Biochemist: What is the starting design, and how does it sit on its target, molybdopterin-guanine dinucleotide biosynthesis protein A from Rhodospirillales?

Starting minibinder, 78 residues: GLRRRLRSNLRRLERIRAAEPSPETRRELREVVRDVVPIMMRYPAFQPKAALIAQYFDDGDDAAAVQIAILAVRALLR

Target: MAETLEKTETMALGVVLERRRSHSPWQDWTWRPVAVIPGAPPVKGGWRRLREGDDWAHFHAATVPLELYRADTEGYRLNLSQDPPRLWVALRPDDAAEPGALVPFFVTASAHECEVYQISGHETVETVPMPPEVLALVRDFVDQHHVDVPFEKRERKRHHPDGPRRPGPDRTPDR

The predicted pose of the binder on its target:
Amino acid sequence: MAETLEKTETMALGVVLERRRSHSPWQDWTWRPVAVIPGAPPVKGGWRRLREGDDWAHFHAATVPLELYRADTEGYRLNLSQDPPRLWVALRPDDAAEPGALVPFFVTASAHECEVYQISGHETVETVPMPPEVLALVRDFVDQHHVDVPFEKRERKRHHPDGPRRPGPDRTPDR
Amino acid sequence: GLRRRLRSNLRRLERIRAAEPSPETRRELREVVRDVVPIMMRYPAFQPKAALIAQYFDDGDDAAAVQIAILAVRALLR
Repeated sequence: MAETLEKTETMALGVVLERRRSHSPWQDWTWRPVAVIPGAPPVKGGWRRLREGDDWAHFHAATVPLELYRADTEGYRLNLSQDPPRLWVALRPDDAAEPGALVPFFVTASAHECEVYQISGHETVETVPMPPEVLALVRDFVDQHHVDVPFEKRERKRHHPDGPRRPGPDRTPDR
Repeated sequence: GLRRRLRSNLRRLERIRAAEPSPETRRELREVVRDVVPIMMRYPAFQPKAALIAQYFDDGDDAAAVQIAILAVRALLR
């Protein structure tokens, strides 16, 4: 099972944003992701309003691929041990959708994969709960591809680069 | 029971997806949506998907409603 390695797994996730009236004097609305919808179609012709209350509304704002990589199965395992597991959603400004709105552009099952966006200062990263379909996908992916290196395989031939001395020491060309 | 209803609706959805759109497929999809969406609303994790299915159906985008509904019913049956 684990040796029949699958390449990258992918699943389309619709991202639901909540617009909520702000009480801040600096902005009228706050925006945050609240859910993802596995298998949602691409967004066409603008955001689709889903539900609303007196001071809030939910929108299907984007559909982005969740991609799973063999190189980060440890990150997925760490996530799966949380209660509940999470998804990280990266967002950037998109005034074309609505003034001051954020648009999701990236979703990941590993905190590590979002670090570049958390550091940049230009993007917002938030978490949402991992829905059951994604949980099953991530768990199956980890079961298939996360292989602890056997003690014998940690010999000198598995040479560990000291750091980034050349491109791709952390890429997964196998040997 | 509930699983039998879900399996029946899944077969209907798959048939609707394979068929050419028509007033008959629209009518059948309405029946399926009316049966499946309330089931999904009983489960908090499925409530956003239920809202999306209902909205696509109301907007007349039957292909999107069908596709999301198939995935939702398959997930409920696992």

Structural biologist: It docks through helices 3 and 4. Binder P48 and L52 lie against target I37, binder Y56 and I68 meet target loop residue P41, and binder A45 and A75 reach a target helix at P132 and E133. All structures and outcomes here are computed, so they are plausible but untested by measurement. Each variant makes one swap in the template, the best binder so far.

Biochemist: What does F46→V do?

Structural biologist: F46, in helix 3, grazes target P132 and E133. The predicted effect is negative, and the variant has no reliable placement. The ring may support the interface in a way its slight contacts don't reveal.

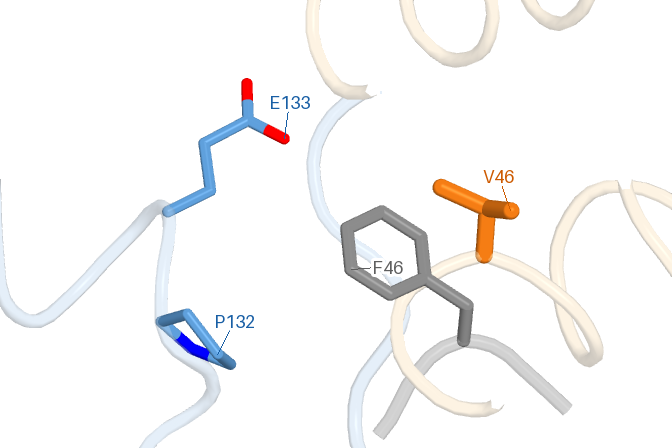
F46→V near target P132 and E133, with the old side chain gray, the new one orange and target residues blue. Here and below, any dashes link polar atoms that lie close in one sampled model; only those that persist from model to model count as bonds in the text.

Biochemist: And D59→Y, farther along that helix?

Structural biologist: D59 forms a salt bridge with target R48. The predicted effect is neutral, so aspartate stays. Tyrosine only brushes R48, while binder Q55 gains a hydrogen bond to the backbone of target R49 and binder K49 loses its bond to target P38. Gains and losses may cancel.

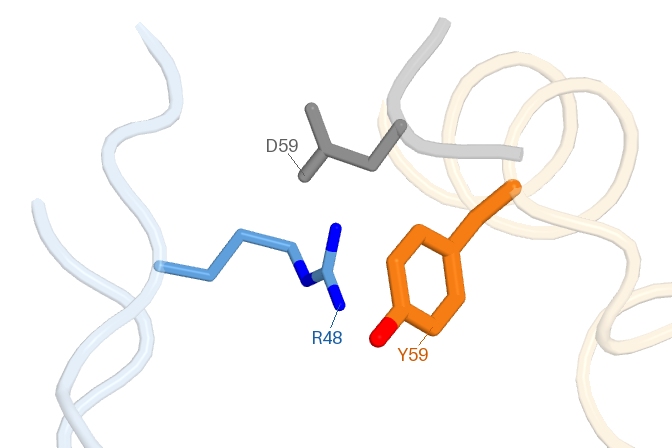
D59→Y beside target R48.

Biochemist: What about K49→Y?

Structural biologist: K49, also in helix 3, rests on target I37 and P38, hydrogen-bonds to the P38 backbone and pairs with the charge of target E133. This swap has a negative predicted effect. No dependable pose emerges, perhaps because a rigid ring fits poorly between the target's strand and helix.

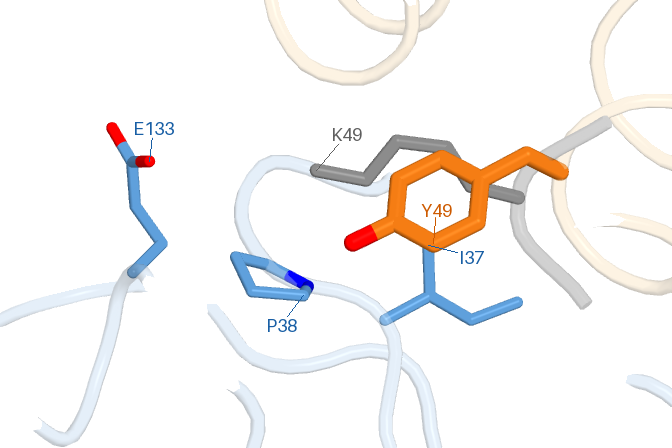
K49→Y among target I37, P38 and E133.

Biochemist: How does Q47→R fare?

Structural biologist: Q47, in helix 3, lightly touches target R51. The predicted effect is negative, and the docking becomes uncertain. Repulsion between the two arginines is a plausible cause.

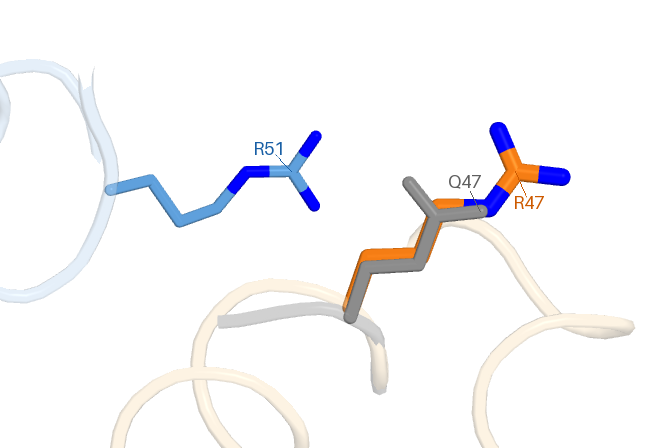
Q47→R beside target R51.

Biochemist: And K49→L?

Structural biologist: That replaces the same lysine against target I37, P38 and E133. Again the predicted effect is negative, with no trustworthy pose. Like tyrosine, leucine may be too bulky and greasy beside a backbone and a carboxylate.

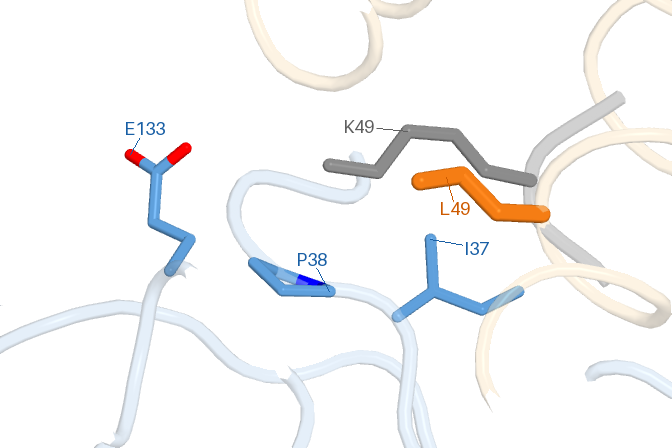
K49→L among target I37, P38 and E133.

Biochemist: What happens with A75→H, in helix 4?

Structural biologist: A75 sits against target E133. The effect is predicted to be negative. The binder finds no clear seat, suggesting that histidine crowds a close approach between helices.

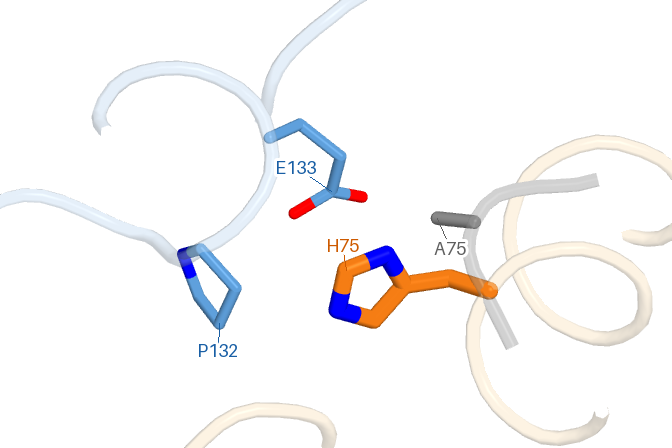
A75→H near target P132 and E133.

Biochemist: And M40→L, in helix 2?

Structural biologist: M40 has no lasting contact with the target. The predicted effect is neutral, and methionine stays. Leucine makes no steady contact either, which probably explains the tolerance, although binder L52 loses its packing against target L50.

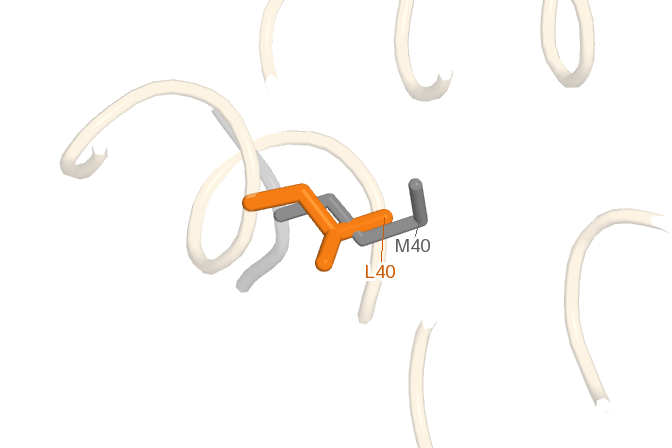
M40→L, with no target residue close enough to draw.

Biochemist: What about L71→A?

Structural biologist: L71, in helix 4, lies against target loop residue G39. Here the predicted effect is neutral, leaving the template unchanged. Alanine just grazes target E133, so leucine's packing seems dispensable in this design.

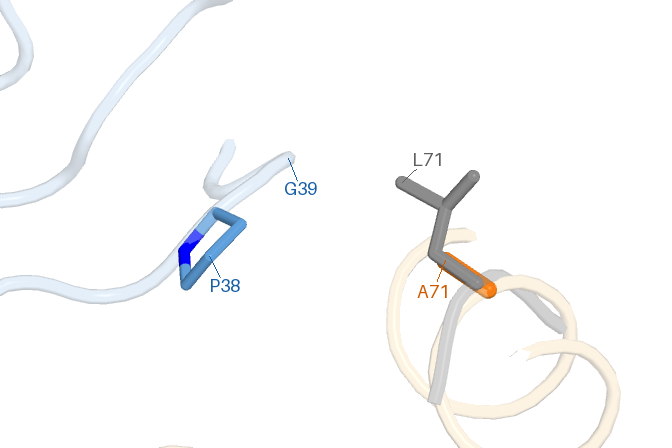
L71→A near target P38 and G39.

Biochemist: How does A51→I compare?

Structural biologist: A51, in helix 3, rests against target R51. The predicted effect is strongly positive, and this becomes the template. Isoleucine covers both target L50 and R51, probably filling nonpolar space along the strand that alanine cannot reach. Nearby contacts shift too: binder Q55 bonds to the backbone of target R49 and binder A64 meets target P41, while binder K49 loses its backbone bond to target P38.

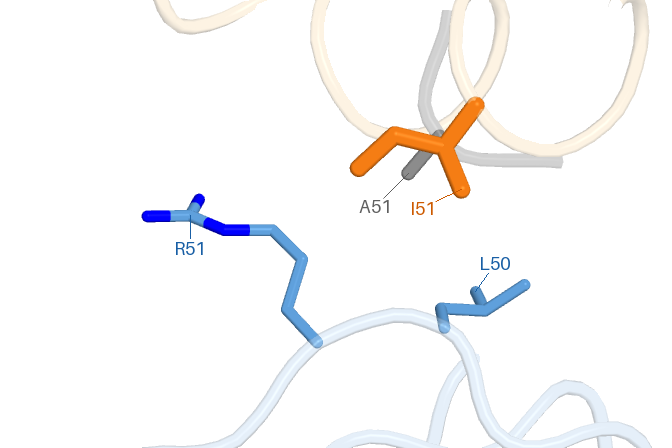
A51→I beside target L50 and R51.

Biochemist: With I51 in place, what does A72→R do?

Structural biologist: A72, in helix 4, skims target E133. The predicted effect is strongly negative, and no reliable pose results. Arginine could in principle pair with that glutamate, but there is probably too little room.

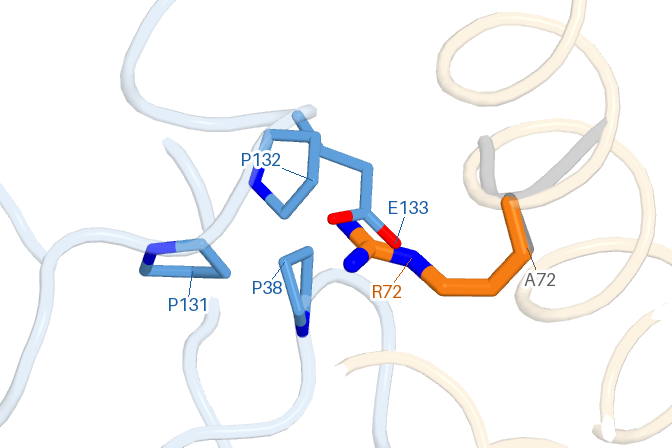
A72→R laid onto the earlier design's pose, near target P38, P131, P132 and E133.

Biochemist: And A75→S?

Structural biologist: In this template A75 nestles against target P132 and E133. The swap's predicted effect is negative. Serine keeps the E133 contact but loses the proline. Taken with histidine, that suggests a spot suited to something both small and nonpolar.

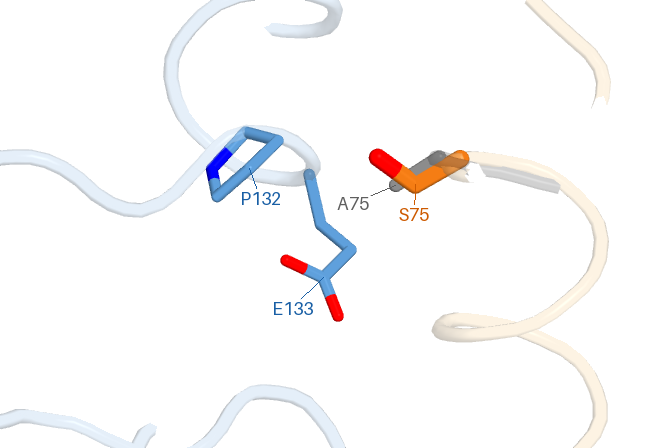
A75→S beside target P132 and E133.

Biochemist: What about A64→G?

Structural biologist: A64, in helix 4, presses its methyl group against target P41. The predicted effect is large and negative. Glycine only brushes target G39 and P41, although binder I68 picks up contact with that proline. Removing the methyl likely costs both snug packing and helix stability.

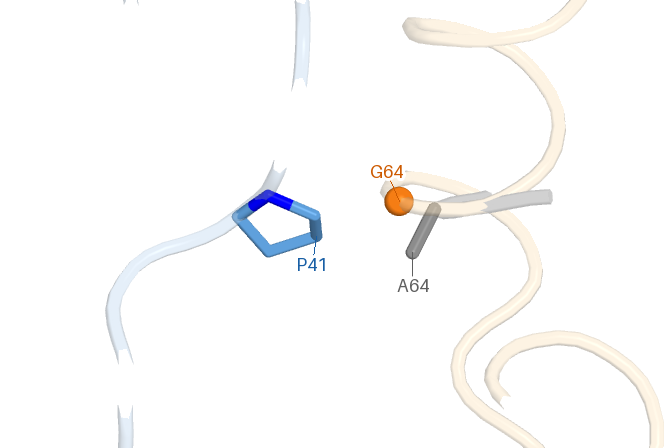
A64→G beside target P41.

Biochemist: What does R78→Y do at the binder's tail?

Structural biologist: R78 lies on target A136 and forms a salt bridge with target D140. The predicted effect is positive, so Y78 joins I51 in the template. Tyrosine makes only a glancing contact with target R139, which doesn't explain the gain.

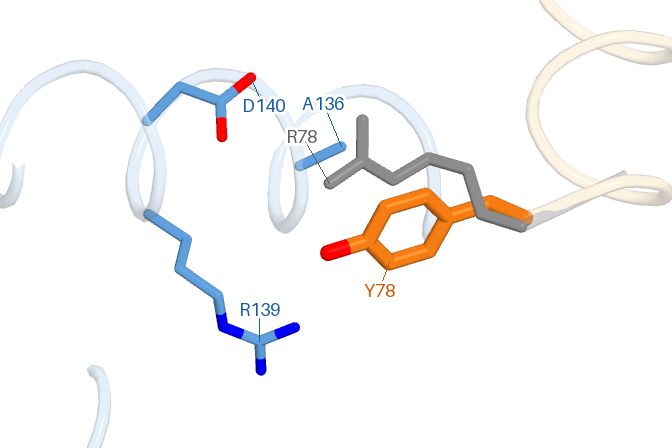
R78→Y near target A136, R139 and D140.

Biochemist: And Y78→F?

Structural biologist: That removes the hydroxyl from the tyrosine grazing target R139. The predicted effect is negative, so tyrosine stays. Phenylalanine holds no steady contact, suggesting that the hydroxyl helps the ring settle beside this charged target helix.

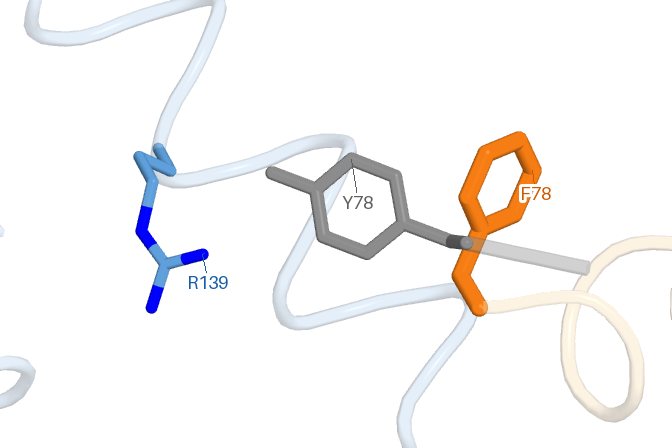
Y78→F near target R139.

Biochemist: How does I68→T fare?

Structural biologist: I68, in helix 4, now rests on target A40. The effect is predicted to be strongly negative. Threonine scarcely reaches target G39 and P41. Binder K49 shifts toward target I37 and P38, while binder L71 loses target P38 and binder A75 loses target P132. A smaller, more polar side chain probably seats helix 4 less well against the loop.

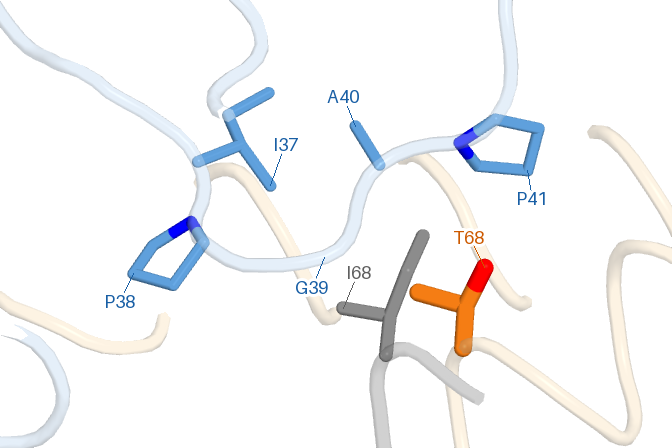
I68→T beside the target stretch from I37 to P41.

Biochemist: And K49→S?

Structural biologist: In this template K49 lies against target E133 and forms a salt bridge with it. The predicted effect is strongly positive, and the swap is kept. Serine only lightly touches target I37, P38 and E133, but binder F46 now packs against E133 and binder L71 against target M11. A small polar residue may let its neighbors settle where tyrosine and leucine would not, though those swaps are made in a different template.

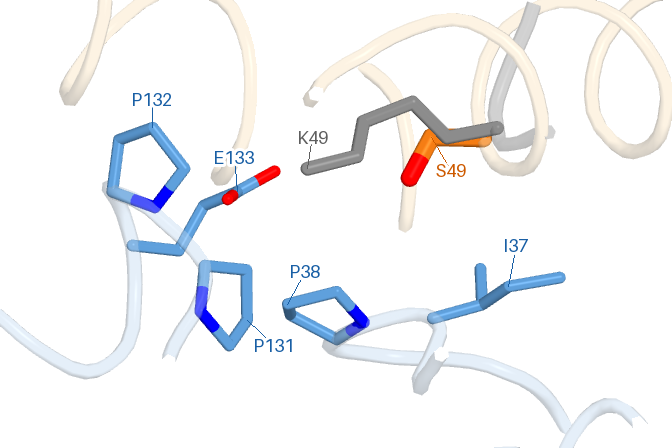
K49→S among target I37, P38, P131, P132 and E133.

Biochemist: Which design comes out best overall?

Structural biologist: The one carrying K49→S + A51→I + R78→Y, whose predicted effect relative to the start is strongly positive. Its interface is modelled with confidence, and here binder Y78 rests on target A136 and hydrogen-bonds to target D140.

Its sequence is: GLRRRLRSNLRRLERIRAAEPSPETRRELREVVRDVVPIMMRYPAFQPSAILIAQYFDDGDDAAAVQIAILAVRALLY

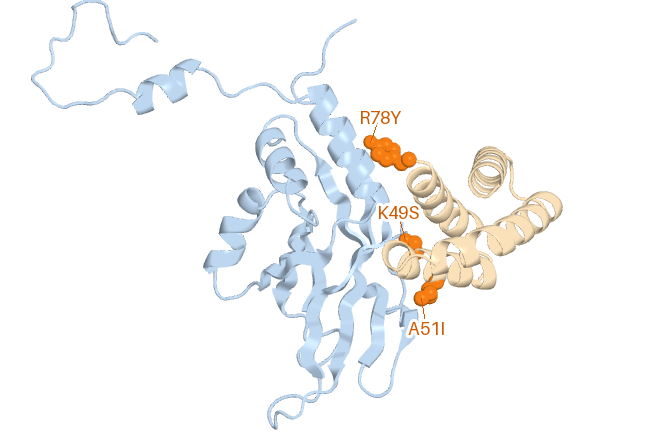
The whole final complex, with the target pale blue, the binder pale orange and the side chains that differ from the start as orange spheres.

Biochemist: So what does this target want from a binder?

Structural biologist: The predictions favor nonpolar packing along its strands and loop: binder I51 on target L50 and R51, binder P48 and L52 on target I37, binder Y56 and A64 on target P41, and binder I68 on target A40. Polar contacts accompany these, with binder Q47 bonding to target R51 and binder Q55 to target R48 and the R49 backbone. Binder D59 pairs with R48 too, though that bridge seems replaceable.

Facing the target helix, they favor a binder with phenylalanine at 46, a small polar serine at 49, alanines at 72 and 75, and tyrosine at 78. They disfavor bulk at binder positions 49, 72 and 75, serine at 75, arginine at 47, and trimming the side chains at 46, 64 or 68. Close fit appears to matter more to predicted binding than keeping every salt bridge.